How does a binder grip a greasy helix and the polar backbone of a neighbouring strand at once? The helix calls for well-fitted nonpolar side chains, while the strand needs hydrogen-bond partners to replace the water it loses. This is the problem posed by a DUF1659 domain-containing protein from Selenomonas sp., and the binder here is a nanobody.

Target sequence (possibly one domain of the protein): MVVIPQRSRADDDRAALLRYKGGFIMEAKKEDKTCALKLKCVKGQTESGRDVYTMLTFSHVNPEVADGDMFEVAGLIGRLQEMTVADVVRADSASLVAE

Starting nanobody: QVQLVESGGGPVEAGGSLRLSCAASGRTLEGYFFAWFRQAPGKEREFLSVLFWNGIILSIADSVKGRFTMSRDPAKITVYLQMNGLKPEDTAVYYCAARTVTGDIDGWGASYFDDWGQGTQVTVSS

Co-folded model of the target and the binder:
């Protein structure tokens, strides 16, 4: 598949998405990667029986930690807090810059 | 609260290796984050790395990434810092710190840690 804007670059880290004809393709990379682990925990219920949630956030986690390890950490934190973990979120962020 | 005692510091030549130990009080590492910090004379304490009690390393400072590695031995209630490729700028007092896993953490600054050892000196000669 050829991308119409010939100034874009293929992202080699995500599988082959593009390549191109008569154009300059600029390579890009991620910089300043950040990662946070966020847990959506049940802290109680309303009078009608709907769950009330709270978020626990652990910022500045190494972006290279594997998802399975993150999930294990989240489960163990939930157990120690005596709260049901309703959702485990890994939030990754990065700047994109030209190589 | 947990009591922490560092050991294993000392003089070492540049390029050498050293392994620091941090013995924790109690019967288990469970329920804590453990971290290593260092402080060179006249400077603020610098975060190095943090380990979740199950052994997963959650963060490591860019300044030591690839050279320093935390680990643990739950049977001995001890965490470790393996330091390789040591440089004169690694000369500092090294501190072990601990914090319970409860509550939010916005970064791994020293103010987030409640329990501290007294430190062990590492001196790297050129």
């Amino acid at each position: 598949m050829v991308v119409i804007p010939q100034r874009s670059r293929a992202d080699d880290d995500r599988a082959a998405l593009l390549r191109y004809k008569g154009g300059f393709i600029m390579e890009a990379k991620k910089e300043d990667k950040t990662c946070a682990l966020k847990l959506k925990c049940v802290k109680g219920q309303t009078e009608s029986g709907r769950d009330v949630y709270t978020m626990l956030t652990f910022s500045h986690v190494n972006p290279e930690v594997a998802d399975g390890d993150m999930f294990e950490v989240a489960g163990l934190i939930g157990r120690l807090q005596e709260m049901t973990v309703a959702d485990v979120v890994r939030a990754d962020s990065a700047s994109l810059v030209a190589e | 609260q947990v009591q922490l005692v560092e050991s294993g510091g000392g003089p070492v030549e540049a390029g050498g290796s050293l392994r620091l130990s941090c013995a924790a009080s109690g019967r288990t590492l469970e329920g804590y984050f453990f971290a290593w910090f260092r402080q060179a004379p006249g400077k603020e304490r610098e975060f190095l790395s943090v380990l979740f009690w199950n052994g997963i390393i959650l963060s490591i400072a860019d300044s030591v990434k690839g050279r320093f590695t935390m680990s643990r031995d739950p049977a001995k209630i001890t965490v470790y810092l393996q330091m390789n490729g040591l440089k004169p700028e690694d000369t500092a007092v090294y501190y072990c710190a601990a914090r319970t896993v409860t509550g939010d953490i916005d970064g791994w600054g020293a103010s987030y840690f409640d329990d501290w050892g007294q430190g062990t000196q590492v001196t790297v000669s050129s």

All structures and outcomes here are computed, and none has been tested experimentally. Numbering runs sequentially along each chain, not by an antibody scheme. Residues belong to the binder unless labelled as the target's, and the starting nanobody is the first lead.

Design 1 swaps I to T at position 56 in CDR2 and D to S at position 104 in CDR3. I56 rests on target D69 and V73, and D104 hydrogen-bonds to the backbone of target T57. Is this a stronger or a weaker candidate?

Result: Stronger, by prediction, and it becomes the current lead. T56 keeps only target V73, while S104 retains the bond and also nestles against target T57. V101 gains target F58. A small neutral residue may suit the strand, though either swap could be responsible.

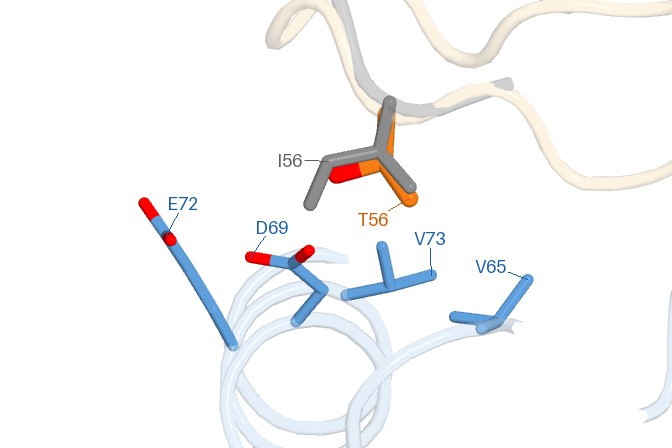
I to T at position 56 beside target D69 and V73, with the old side chain gray, the new one orange and target residues blue. Here and below, any dashes link polar atoms that lie close in one sampled model; the text goes by what most predictions agree on, which may be fewer bonds.

Design 2 swaps F to L at position 52, V to L at 101 and D to N at 106. F52 covers target V73, L76 and I77; V101 meets target F58, I77 and Q81; D106 hydrogen-bonds to target S59. Should these swaps go into affinity maturation?

Result: No; predicted binding suffers badly, and no reliable pose emerges. Reshaping two hydrophobic contacts while altering a polar one may be too much at once.

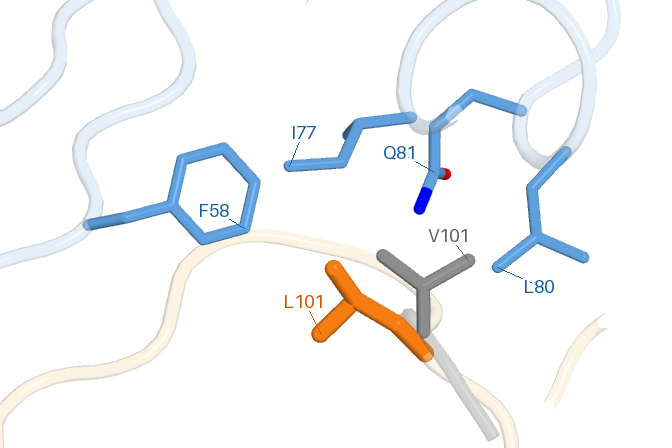
V to L at position 101, with target F58, I77, L80 and Q81.

Design 3 swaps T to A at position 56, L to T at 58 and S to G at 59, all in CDR2. T56 touches target V73, L58 pairs backbones with target N62, and S59 bonds to the backbone of target H60. Tighter, looser or the same?

Result: Much looser, as modelled, with no dependable placement. Glycine removes a hydrogen-bonding hydroxyl, and the other swaps trim packing surface, so several losses may add up.

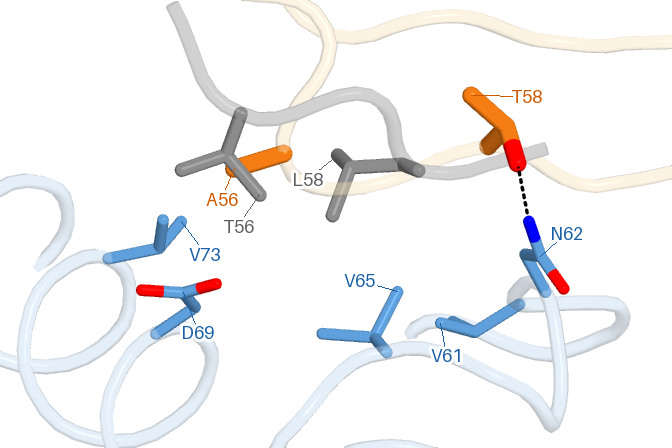
L to T at position 58 and T to A at 56, near target N62 and V73.

Design 4 swaps S to L at position 59 and D to N at 106. The old residues hydrogen-bond to the target's H60 backbone and S59, respectively. Does this strengthen or weaken the candidate?

Result: It is predicted to weaken it. L59 lies against target H60 and N62 without the bond, and N106 only grazes the target. I105 and G107 each lose a backbone bond to target S59. Added packing apparently fails to repay the lost hydrogen bonds.

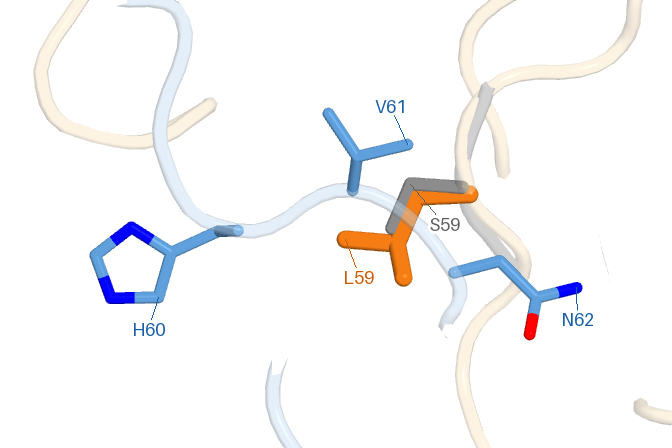
S to L at position 59, with target H60, V61 and N62.

Design 5 swaps G to R at position 31 in CDR1 and N to G at 54 in CDR2. G31 brushes target L80, and N54 leans on target L76. Is the pair worth keeping?

Result: No; expected binding falls sharply, and the pose is uncertain. Arginine may crowd the helix or disturb CDR1, while glycine gives up the side chain that met target L76.

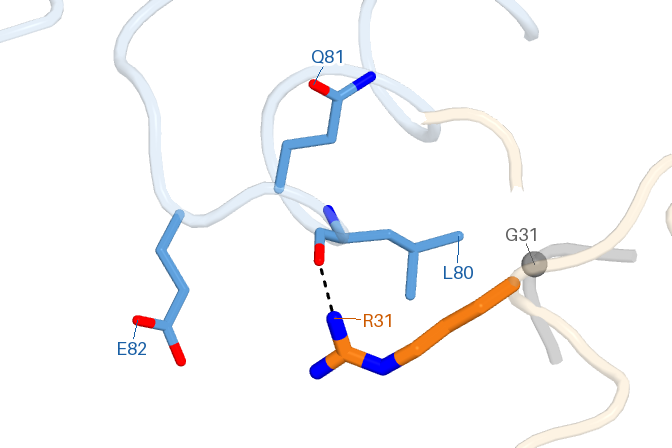
G to R at position 31, near target L80, Q81 and E82.

Design 6 swaps T to D at position 102, G to D at 109 and Y to R at 112, all in CDR3. T102 skims target Q81, and the others make no lasting target contact. What is the verdict on binding?

Result: Tighter, in the prediction, and this becomes the current lead. D102 still only skims target Q81, D109 and R112 make no lasting contact, and I105 loses one backbone bond to target S59. The contacts do not explain the gain.

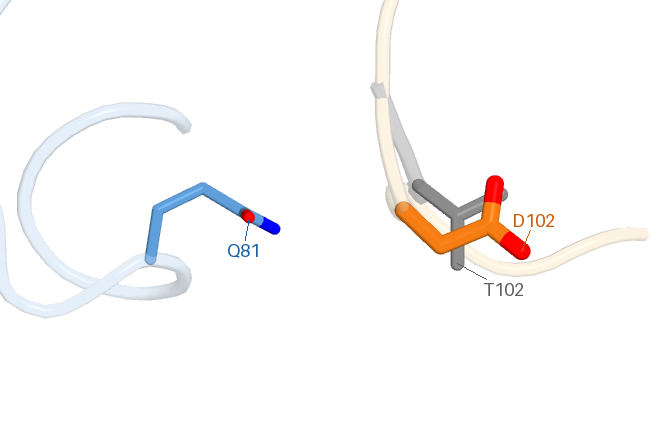
T to D at position 102, beside target Q81.

Design 7 swaps V to R at position 101 and D to E at 102. V101 sits against target F58, I77 and Q81, bonding to the last through its own backbone, while D102 grazes target Q81. Stronger candidate or weaker?

Result: Weaker, as computed. R101 keeps target Q81 and reaches target L80, bonding to its backbone, but abandons target F58 and I77. E102 remains peripheral. The likely cost is losing a compact hydrophobe between strand and helix.

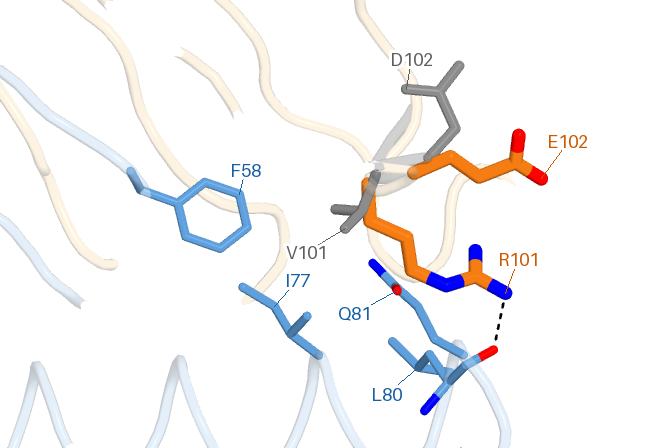
V to R at position 101 and D to E at 102, with target F58, I77, L80 and Q81.

Design 8 swaps L to S at position 58 and S to T at 104. L58 pairs with the backbone of target N62, and S104 touches target T57 and bonds to its backbone. Should these swaps advance?

Result: No; modelled binding is far poorer, without a trustworthy pose. Serine has the same backbone groups as leucine, so leucine's side chain may help position them, although the second swap clouds the inference.

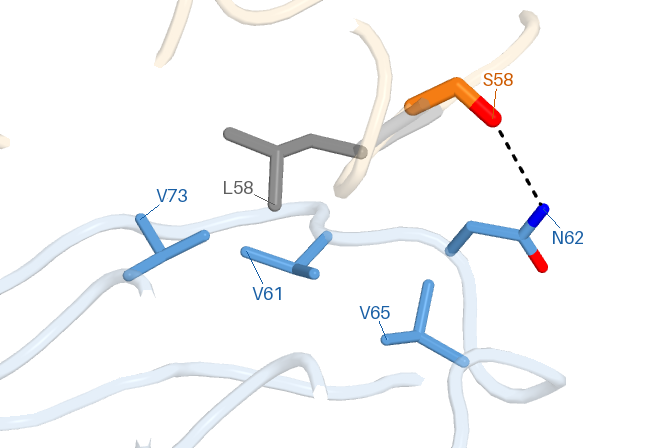
L to S at position 58, near target V61, N62, V65 and V73.

Design 9 swaps F to Y at position 52 and S to N at 104. F52 lies on target V73, L76 and I77, and S104 sits at target T57. Is binding tighter, looser or unchanged?

Result: Looser, by prediction. Y52 keeps all three partners. N104 keeps the hydrogen bond but not the packing, and W108 loses a bond to the backbone of target S59. A hydroxyl may be unwelcome on this greasy patch, or asparagine may fit the strand less well.

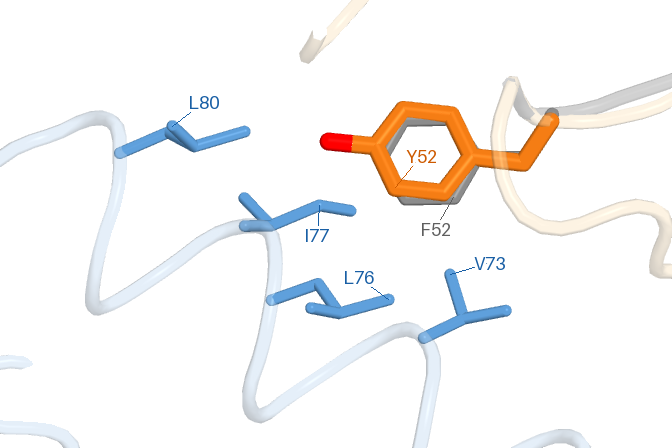
F to Y at position 52, with target V73, L76, I77 and L80.

Design 10 swaps I to Y at position 57 and G to Q at 107. I57 lightly touches target V65, and the backbone of G107 bonds to target S59. Would this be a stronger or a weaker binder?

Result: Far weaker, as predicted, and its placement is unresolved. Both swaps add bulk, and glycine may allow a close approach or a turn that larger residues cannot manage.

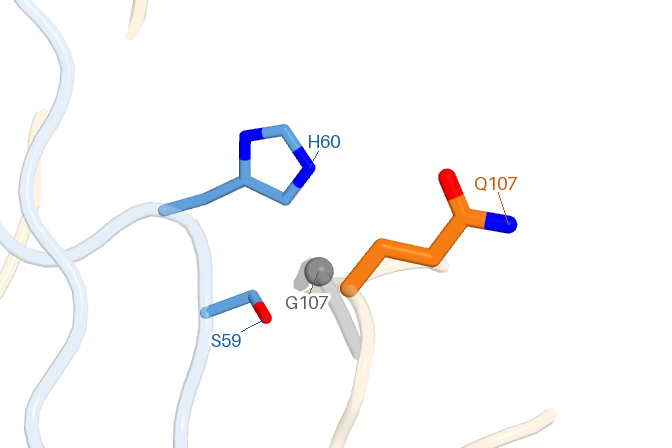
G to Q at position 107, beside target S59 and H60.

Design 11 swaps G to V at position 31, N to S at 54 and L to N at 58. The old residues brush target L80, lean on target L76 and pair with target N62, respectively. Do these swaps belong in affinity maturation?

Result: No; computed binding drops steeply, with no convincing pose. Each position has already figured in a heavy loss, so the blame cannot be placed on one.

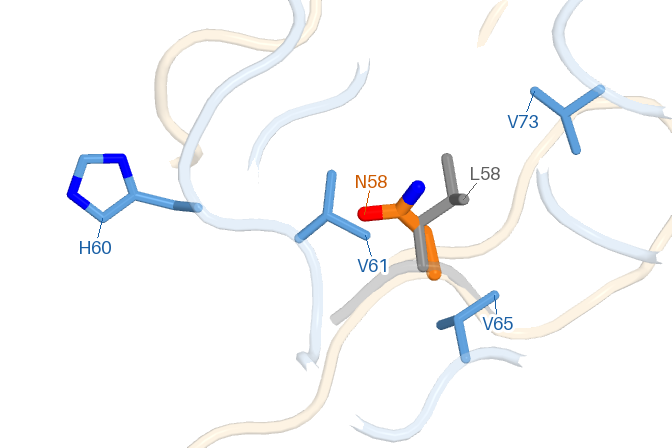
L to N at position 58, laid onto the earlier design's pose, with target H60, V61, V65 and V73.

Design 12 swaps S to D at position 104 and D to Y at 106. S104 bonds to and touches target T57, and D106 bonds to target S59. Tighter, looser or the same?

Result: Looser, in the model. D104 keeps only the hydrogen bond, Y106 trades its bond for contact with target T57, and W53 leaves target L76. A ring seems a poor substitute for the polar link to target S59, though restoring D104 may also cost something.

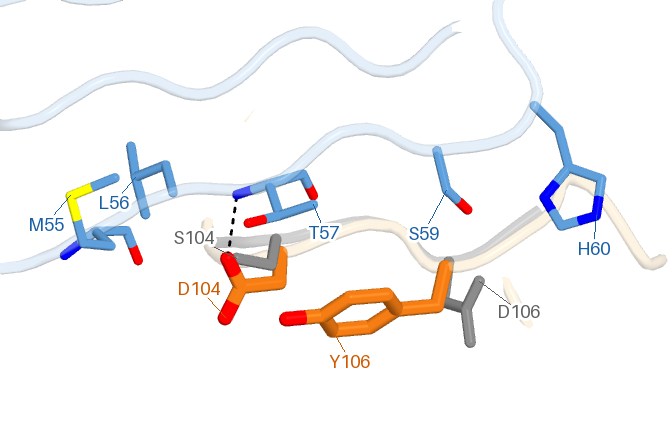
S to D at position 104 and D to Y at 106, with target T57, S59 and H60.

Design 13 swaps T to H at position 56, I to V at 57 and I to R at 105. T56 meets target V73, and I57 grazes target V65. I105 pairs backbones with target T57 and S59 while covering target F58. Stronger or weaker?

Result: Predicted to be much weaker, with no settled pose. Placing a charge against target F58, in the middle of the strand pairing, is a plausible but unisolated cause.

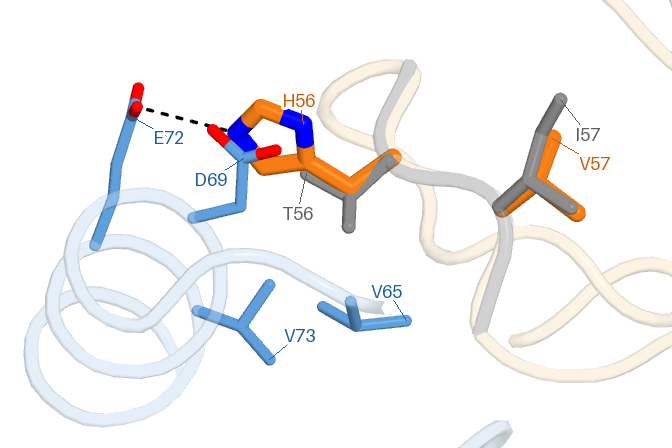
T to H at position 56 and I to V at 57, near target V65, D69 and V73.

Design 14 swaps L to N at position 58, G to A at 103 and G to V at 107. L58 pairs with target N62, G103 skims target L56 and F58, and G107 bonds to target S59. Should this set go forward?

Result: No; it is expected to undermine binding severely, and the pose is unreliable. Replacing two glycines may strain CDR3, on top of any support lost with L58.

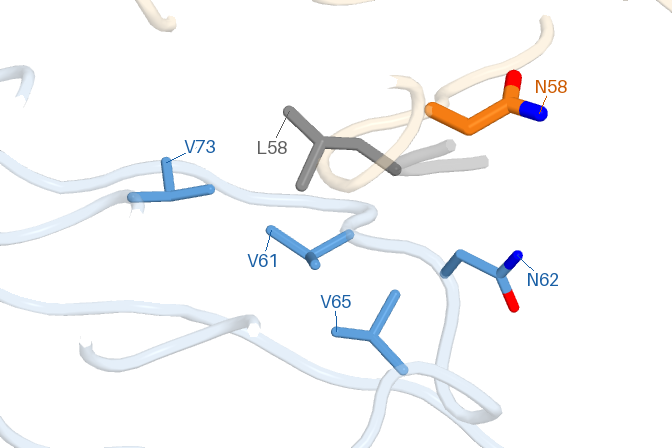
L to N at position 58, with target V61, N62, V65 and V73.

Design 15 swaps F to M at position 52 and S to T at 104. F52 spans target V73, L76 and I77, and S104 engages target T57. What is the verdict?

Result: Looser binding is predicted. Both new residues keep the old contacts, and V101 adds target L80, so the contacts offer no explanation. Flexible methionine may fit less snugly than a ring.

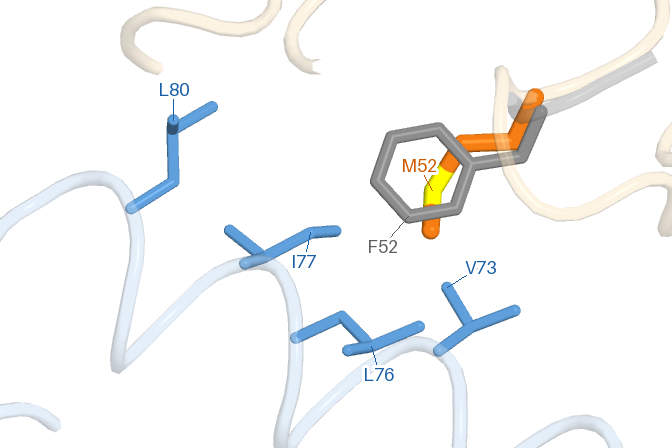
F to M at position 52, with target V73, L76, I77 and L80.

Design 16 swaps G to S at position 31 and D to S at 106. G31 brushes target L80, and D106 hydrogen-bonds to target S59. Is the candidate stronger or weaker?

Result: Much weaker, as computed. S31 stays marginal and S106 loses the bond. F33 gains target I77 and F52 gains target L80, while W53 loses target L76. Serine may be too short at 106, and the shifted packing suggests a slightly different seating.

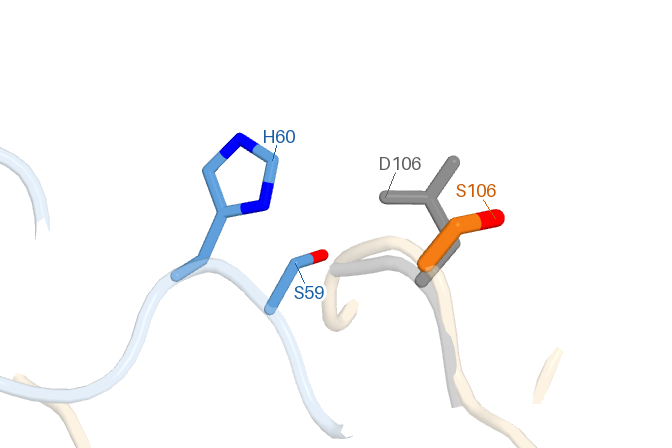
D to S at position 106, beside target S59 and H60.

Design 17 swaps S to F at position 59 and S to H at 104. These serines bond to the backbones of target H60 and T57, respectively. Should the pair enter affinity maturation?

Result: No; predicted binding declines. F59 spreads over target H60, V61 and N62 but gives up its bond. H104 bonds to the backbones of target M55 and T57 and touches target L56. V101 and I105 gain contacts, while W108 loses its bond to target S59. As with leucine, packing at 59 may not replace a hydrogen bond.

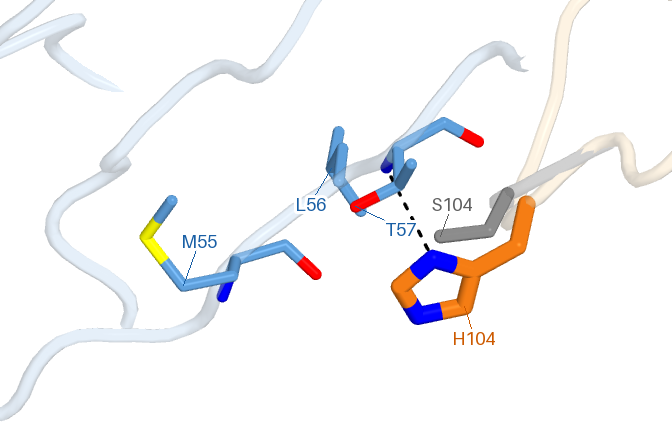
S to H at position 104, with target M55, L56 and T57.

Design 18 swaps F to L at position 52 and S to R at 104. F52 covers target V73, L76 and I77, and S104 is bonded to target T57. Tighter, looser or unchanged?

Result: Far looser, by prediction. Of those helix residues, L52 reaches only V73. R104 touches target T57 without bonding, and W108 loses its bond to target S59, although V101 gains target L80. Helix and strand contacts probably suffer together.

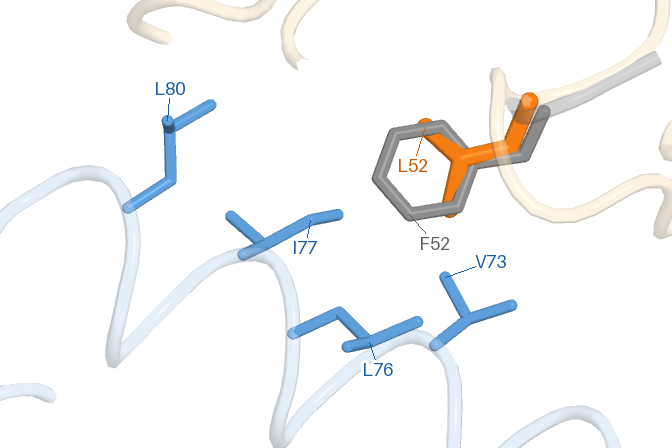
F to L at position 52, with target V73, L76, I77 and L80.

Design 19 swaps T to Q at position 56 and S to Q at 59. T56 touches target V73, and S59 bonds to the backbone of target H60. A stronger or a weaker candidate?

Result: Stronger, as modelled, and it becomes the current lead. Q56 reaches target D69 as well as V73. Q59 keeps the bond and adds contact with target N62, and V101 gains target L80. Glutamine seems to offer reach while staying polar, though the two swaps share the credit.

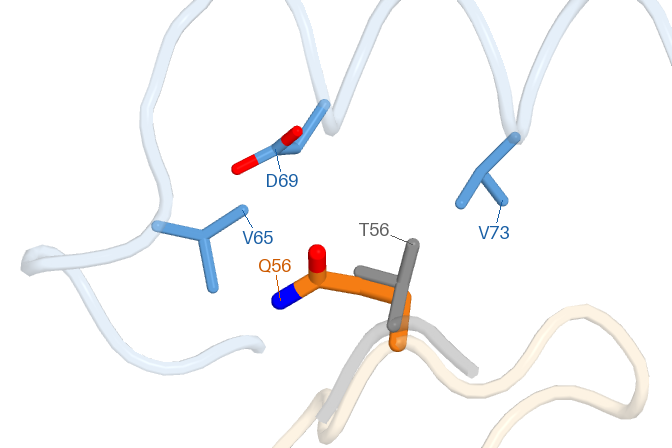
T to Q at position 56, with target V65, D69 and V73.

Design 19 is the best overall, predicted to bind far better than the start and with a confidently modelled interface. It carries Q56, Q59, D102, S104, D109 and R112.

Final sequence: QVQLVESGGGPVEAGGSLRLSCAASGRTLEGYFFAWFRQAPGKEREFLSVLFWNGQILQIADSVKGRFTMSRDPAKITVYLQMNGLKPEDTAVYYCAARTVDGSIDGWDASRFDDWGQGTQVTVSS

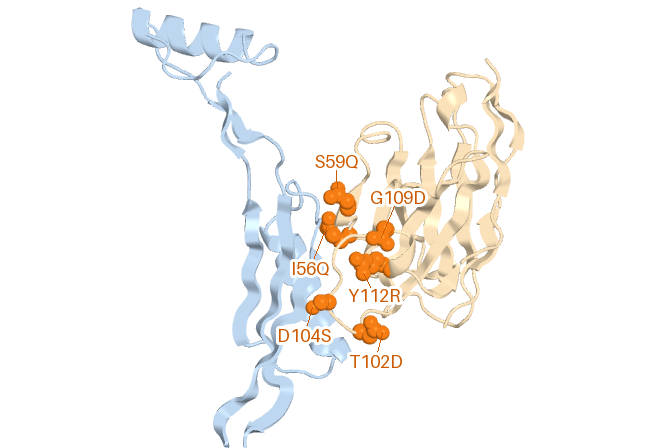
The final complex, with the target pale blue, the binder pale orange and side chains that differ from the start as orange spheres.

What does this target want? Since every design combines swaps, preferences at single positions are inferences. On the target's helix, the predictions favor F52 over V73, L76 and I77, flanked by the binder's W53, N54 and Q56, with compact, hydrophobic V101 against target I77 and L80.

Along the target's strand, they favor I105 pairing backbones and joining F33 on target F58, with small, polar S104 at target T57, D106 and G107 at target S59, and W108 at target H60. At the adjoining loop, they favor L58 pairing with target N62, a side chain at 59 that can hydrogen-bond, and K65 in its salt bridge with target E64.

The predictions argue against replacing F52, L58 or D106, adding side chains at G31 or G107, putting arginine at 101 or 105, and trading hydrogen bonds for greasy bulk. Extra packing looks most useful when the polar links survive.